# Designing a minibinder for an RNA 2',3'-cyclic phosphodiesterase

A surface crowded with arginines and lysines, with aromatic rings and leucines between them, poses a double problem. A binder has to accommodate the charges and cover the greasy patches while keeping its own fold. Our target, the RNA 2',3'-cyclic phosphodiesterase from Thermoprotei, offers such a surface.

Target sequence: MSRENLRVFVAIDISDPNVLDRLSRIRDLLLESKADLKPVATENMHITLRFIGETPIHLVNNICDDLGNIEFESFKIRIKGVGVFPNIARPRVIWAGVSQGVENLSKLHDIVEKILRKHGIPPQREKFIPHITLARVKSGRNISRLVKIIESIADTDFGEAVVDKIVLKRSILTPSGPIYRDICEAKARE

Starting binder, 65 residues: QYEFDFDVEEVREWLKKNFGKQLADLFIELTKTKDKDEVLDGVIEKIDELANPKKYIEELEKLFQ

This is the structural model for those sequences.
């Protein structure tokens, strides 16, 4: 049997076509800054519910069994706002925010934390901030122009999406960016 | 080869502690051929899967100073 560790995280994929279209248009607008950006591919847009990290395969399988037993009701979120990490003075990650449904996302996050704690994985250090990464900043080129664009789109409303599934994903590290593979999922009851 | 004004081993151990061996090894590989800004950006790219990367990015930037 394999003895390797998989780098894994729990996520919610964004699949609503209207929301994806709006996210992609705003992401592409950021490129007009001429800043050195790496855009997130439309098919990879997601909310990270909980990053787990390097995990032995047998533990991944046990986590998947527990994830499959989660009982949750589907709910709506509203995706609205554009922010940056760590802050606007030092933009590294540009993201779309969640303005409604944060409480329900936090409940799912807490359920996943409970499962992980059962398996000896300590709670994440930082508070949960649901977001969808649009682009990453690779250098300091044209940061002032980038910031002006971010400020002009800061209140964008990307619309509503339904959360009815969570997915455990494998992240494969490559020099050109991560490759994601789905491992298992949990579907909402209704 | 680039010479760095930060403690490469300190950063490697911090990455290993927080994110595991795979990212720490990638960081070391980047330091062999990339300048300081490229190394920092390459690592930040790999931690954006975090549910809240803000504080980790701040700590990482501080370590590079």
């Amino acid at each position: 049997m394999s003895r390797e560790n998989l780098r894994v995280f729990v996520a919610i994929d964004i699949s609503d076509p209207n929301v994806l279209d709006r996210l992609s248009r705003i992401r592409d607008l950021l490129l007009e800054s001429k800043a050195d950006l790496k855009p997130v591919a439309t098919e990879n847009m997601h909310i990270t519910l909980r990053f787990i990290g390097e995990t032995p395969i047998h533990l991944v399988n046990n986590i998947c069994d527990d994830l499959g037993n989660i009982e949750f009701e589907s709910f709506k979120i509203r995706i609205k706002g554009v922010g940056v990490f760590p802050n606007i003075a030092r933009p590294r990650v540009i993201w779309a925010g969640v303005s409604q449904g944060v409480e329900n996302l936090s409940k799912l996050h807490d359920i996943v934390e409970k499962i992980l704690r059962k398996h000896g994985i300590p709670p994440q250090r930082e508070k949960f901030i649901p977001h969808i990464t649009l682009a990453r900043v690779k250098s300091g080129r044209n940061i002032s122009r980038l910031v002006k664009i971010i400020e002009s789109i800061a209140d964008t409303d990307f619309g509503e999406a339904v959360v009815d599934k969570i997915v455990l994903k494998r992240s494969i590290l490559t020099p050109s960016g991560p490759i994601y593979r789905d491992i298992c999922e949990a579907k909402a009851r209704e | 080869q680039y010479e760095f004004d930060f403690d490469v081993e300190e950063v490697r151990e911090w990455l290993k502690k927080n994110f595991g061996k795979q990212l720490a090894d990638l960081f070391i590989e980047l330091t062999k051929t990339k300048d300081k800004d490229e190394v920092l950006d390459g690592v930040i790219e790999k931690i954006d899967e975090l549910a809240n990367p803000k504080k980790y990015i701040e700590e990482l930037e501080k370590l590079f100073q």

All structures and outcomes here are computed, with binding judged from predicted interfaces and never measured.

Binder helix 2 meets target E54 and L173, while helix 3 reaches target R7, K38 and R136. A short loop lies against target F51 and F128, and helix 4 runs past target F85, P86, R90 and R92. Each candidate mutates the running best, initially the starting binder, and is compared with it.

## The helices and their connecting loop

The first candidate combines N18D, Q22W and K46M and is predicted to weaken binding greatly. Binder Q22 originally hydrogen bonds with target N5 and E54, and binder K46 touches target R7, L173 and T174. The variant has no reliable pose, so the responsible mutation cannot be identified.

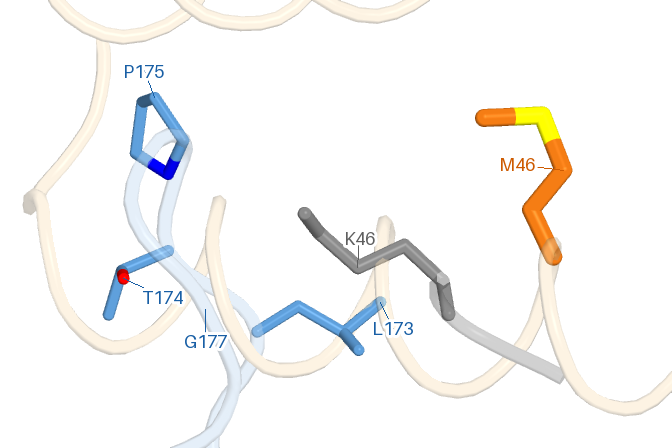
K46M laid onto the earlier pose near target L173, T174 and P175, with the old side chain gray, the new one orange and target residues blue. In every panel, a dashed line is a polar contact in that particular model; some don't hold up in repeat predictions, and the text doesn't count them.

With P53R, the binder is far less likely to bind, by the model, and cannot be placed with confidence. The proline rests against target F85 at the start of helix 4. A long, charged arginine probably suits neither that aromatic neighbor nor the tight turn.

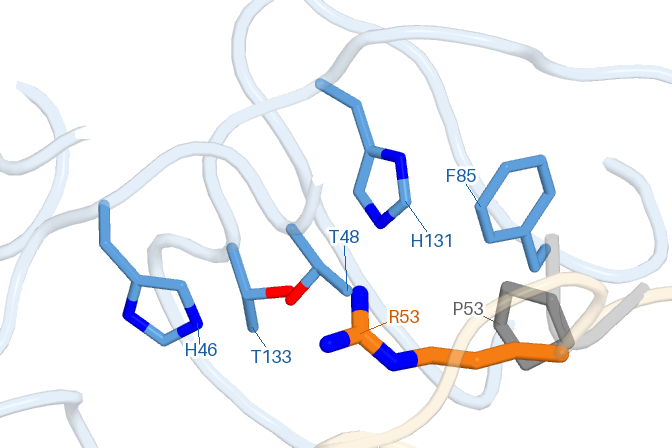
P53R laid onto the earlier pose near target F85, H131 and T133.

D41R is expected to give a weaker binder. Like the aspartate, the arginine contacts target K138, and it also reaches target S139. However, it brings a positive charge close to target R92, making repulsion a plausible cause.

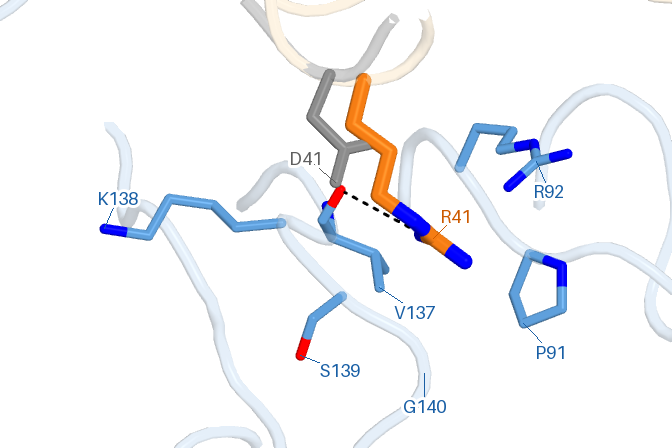
D41R beside target R92, K138 and S139.

Together, A51R, E58M and E59N are predicted to weaken binding sharply, leaving no dependable pose. Binder A51 had nestled against target T48 and F128, E58 had touched target P86, and E59 had formed a salt bridge with target R125. Crowding in the loop and the loss of acidic groups could both contribute.

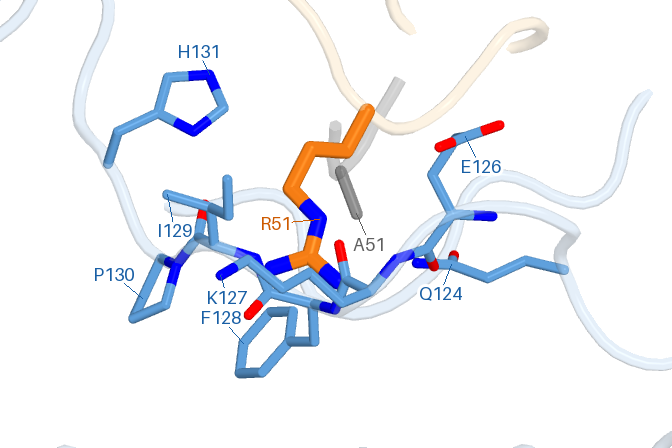
A51R laid onto the earlier pose near target F128, I129 and H131.

Pairing F19I with L23A makes binding less likely, by the model. Position 19 only grazes the target with either side chain, but alanine at 23 gives up the leucine's hydrophobic contact with target L173. Binder Q22 also loses its hydrogen bond to target N5, so the smaller residues may unsettle helix 2.

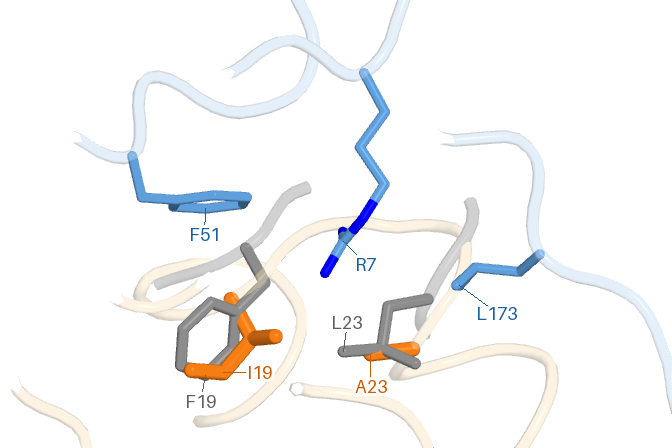
F19I and L23A with target R7, F51 and L173.

## The end of helix 3 and nearby polar contacts

The candidate with D48S and L50Q is expected to be a stronger binder and becomes the running best. Position 48 still touches target R136, and position 50 still touches target F51. Binder Q22 gains contact with target R7, while binder K46 and E49 lose backbone hydrogen bonds. These contacts do not readily explain the gain.

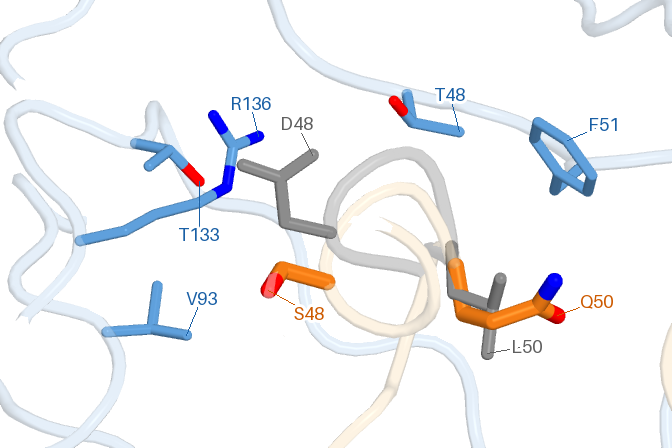
D48S and L50Q near target T48, F51 and R136.

N18V, K21A and Q22N together leave predicted binding about the same, so the running best stays. Positions 18 and 21 drop out of contact, and the shorter N22 touches target E54 without glutamine's hydrogen bonds. Salt bridges shift elsewhere and may compensate.

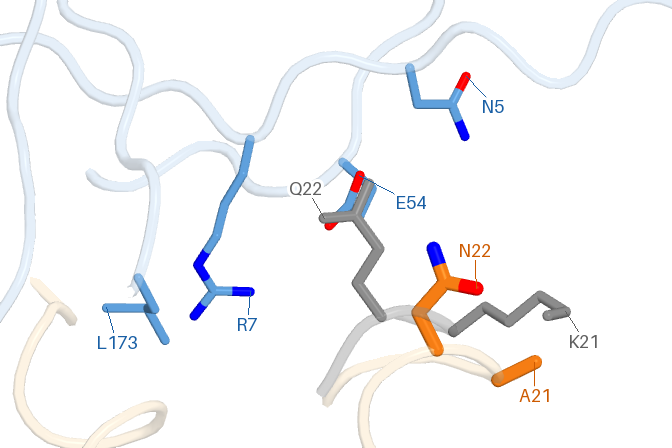
Q22N and K21A near target N5, R7 and E54.

E45P is predicted to weaken binding. The proline keeps contact with target R136 and gains a backbone hydrogen bond to it, but the glutamate's salt bridge to target K38 is gone. That loss, or strain from a proline within helix 3, may account for the result.

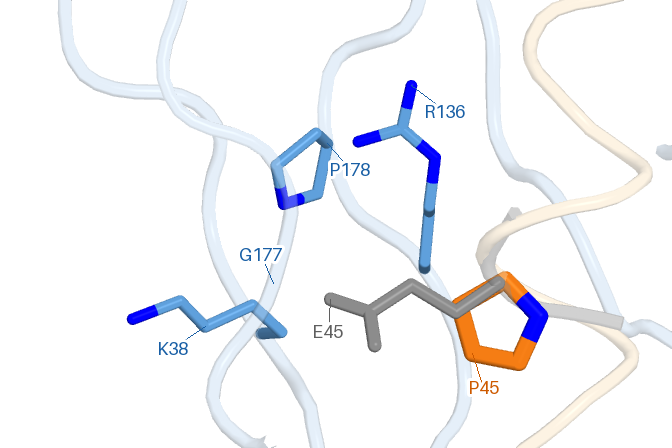
E45P beside target K38, R136 and P178.

Combining Q50F with E61V makes the design much less likely to bind, by the model. Phenylalanine keeps glutamine's contact with target F51. Valine only brushes target R90, whereas glutamate formed salt bridges with target R90 and R92. The lost charge is the more visible suspect, though neither mutation is tested alone.

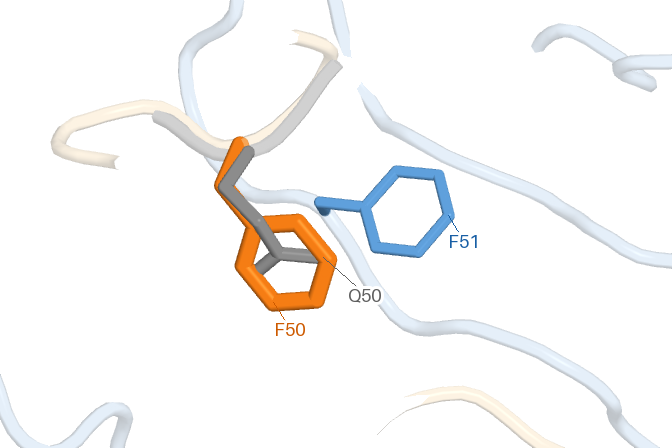
Q50F next to target F51.

N52A with E61L is expected to make a weaker binder. Alanine retains contact with target E126 but loses the asparagine's contact with target I129 and its hydrogen bond to the backbone of target K127. Leucine lies against target P86 and R90 but cannot form salt bridges. Either polar loss could matter.

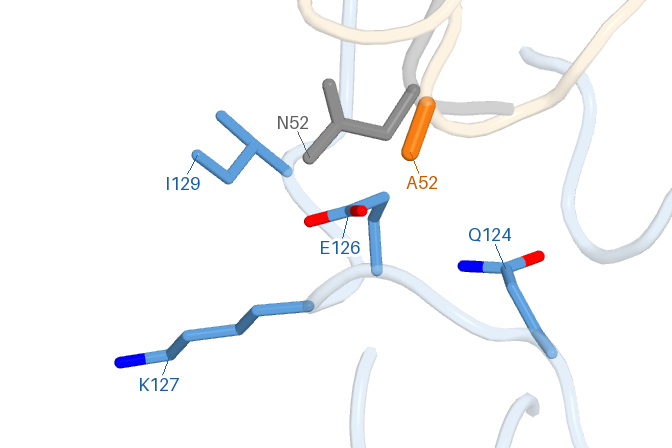
N52A near target E126, K127 and I129.

## Helix 1, helix 2 and the loop region

F19Y adds just a hydroxyl group, yet is predicted to weaken binding greatly. Both rings merely graze target E54, and the only contact lost is between binder Q22 and target R7. That hardly explains so large a drop. Perhaps the phenylalanine supports the binder's own fold in a way tyrosine cannot.

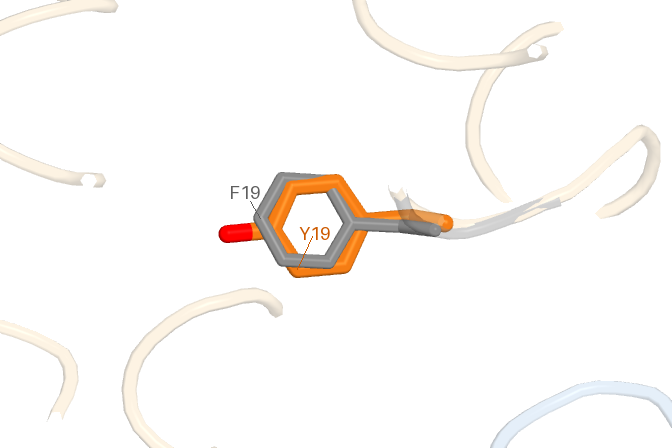
F19Y, with no target residue near enough to be drawn.

The trio F19N, L23F and Q50D is expected to yield a far weaker binder, with no trustworthy pose. Binder F19 and L23 had only slight target contacts, and Q50 lay against target F51. A disturbed fold or a charge beside that aromatic ring could be responsible.

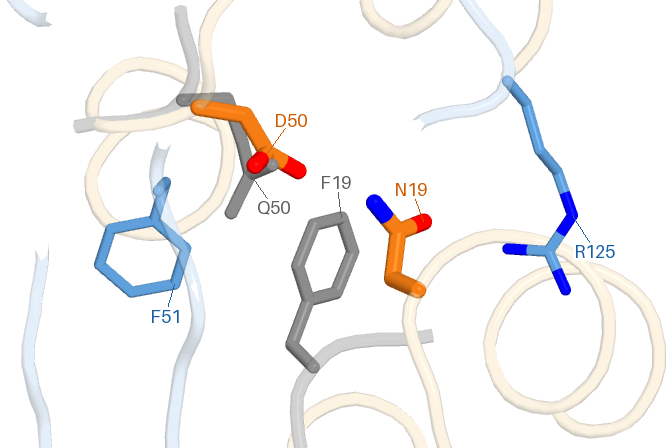
Q50D and F19N with target F51 and R125.

K21E with S48D makes binding about equally likely, by the model, and is not carried forward. Position 21 keeps its hydrogen bond to target E54, which uses the binder's backbone. The restored aspartate forms a salt bridge with target R136 and a hydrogen bond with target T133, while binder D41 loses a salt bridge to target R92. The added contacts bring no net gain.

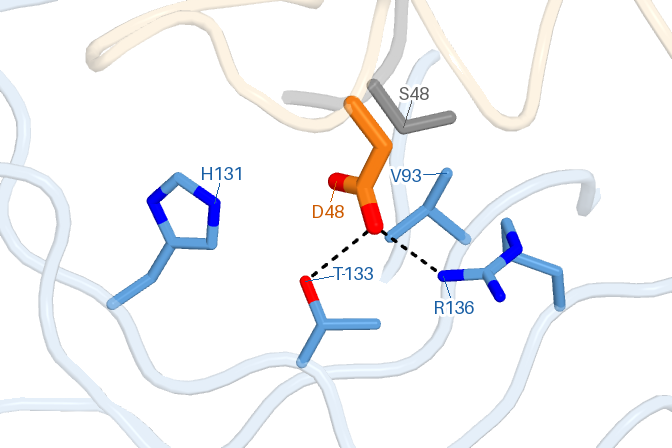
S48D among target V93, T133 and R136.

N52K and Y56S together are predicted to weaken binding severely, and the pose becomes uncertain. They remove the asparagine that bonds to the backbone of target K127 and the tyrosine that lies along target R125. The new lysine may also be unwelcome near these basic residues.

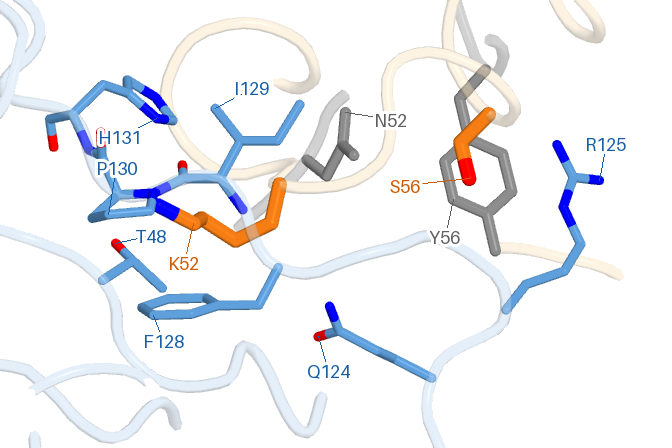
N52K and Y56S laid onto the earlier pose near target R125, F128 and I129.

S48Q alone leaves the design far less likely to bind, by the model, with no reliable placement. Serine fits against target R136, and aspartate is also accommodated here, so glutamine may simply be too long.

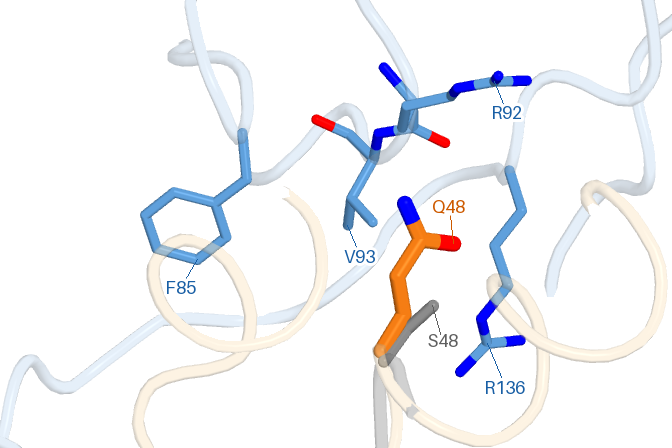
S48Q laid onto the earlier pose near target R92, V93 and R136.

## The edges of the interface

D37E is predicted to strengthen binding and joins the running best. The aspartate has no steady target contact, whereas glutamate touches target S139 and hydrogen bonds to the backbone of target G140. One extra methylene apparently gives the same charge enough reach, although binder D41 loses its salt bridge to target R92.

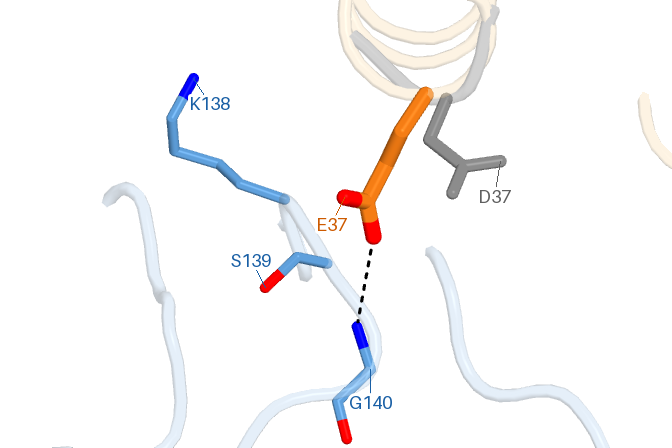
D37E beside target K138, S139 and G140.

With K46A, K55G and Q65E, the design is expected to be a stronger binder, and all three are kept. Position 46 trades contact with target L173 for a backbone hydrogen bond to target R7, while binder L23 and L26 settle against target L173, with L26 also reaching target P175. Binder G55 only skims target E126, which the lysine had lain against, and E65 comes into light contact with target R90. Better hydrophobic contact and less positive charge may both help, but no single mutation can take the credit.

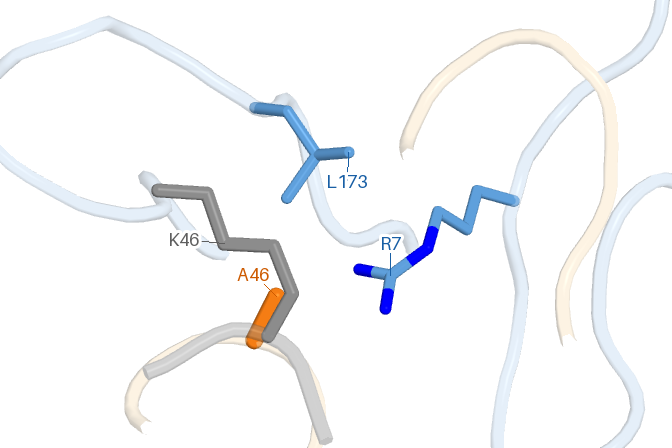
K46A near target R7 and L173.

Q22F, L23R and E61M together are predicted to weaken binding greatly. Phenylalanine loses glutamine's hydrogen bonds to target N5 and E54. Arginine gives up leucine's contact with target L173 and puts a like charge near target R7. Methionine touches target P86, R90 and R92 without the glutamate's salt bridges. Any of these could contribute.

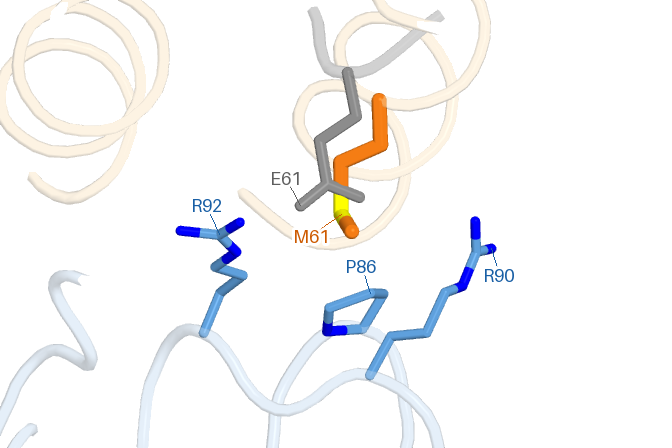
E61M beside target P86, R90 and R92.

## What this target wants

The best design overall carries D37E, K46A, D48S, L50Q, K55G and Q65E. It has a confidently modelled interface and is expected to be a much stronger binder than the starting design.

Final sequence: QYEFDFDVEEVREWLKKNFGKQLADLFIELTKTKDKEEVLDGVIEAISEQANPKGYIEELEKLFE

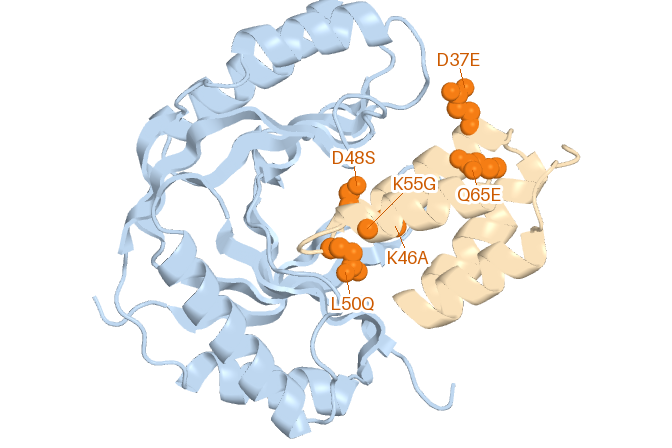
The final complex, with the target pale blue, the binder pale orange and side chains that differ from the start shown as orange spheres.

The predictions favor acidic side chains facing the target's basic residues: binder D41 at target R136, E45 at target K38 and R136, E59 at target R125, and E61 at target R90 and R92. Binder E49, never mutated here, sits centrally, pairing with target R7 and hydrogen bonding to target S171 and Y180. At the edge, glutamate suits binder position 37 better than aspartate.

Between the charges, the models favor binder leucines 23, 26 and 30 over the target's L173 and P175 patch, and proline at 53 against target F85. They also favor a short side chain at binder position 48 and retaining phenylalanine at 19. Alanine at 46 and 51 and asparagine at 52 fit well, though the evidence comes from combined mutations.

The predictions argue against arginine at binder positions 41 and 53, proline at 45, glutamine at 48 and tyrosine at 19. Hydrophobic replacements for binder E61 also look unwise, since every candidate carrying one, always alongside other mutations, is predicted to bind more weakly.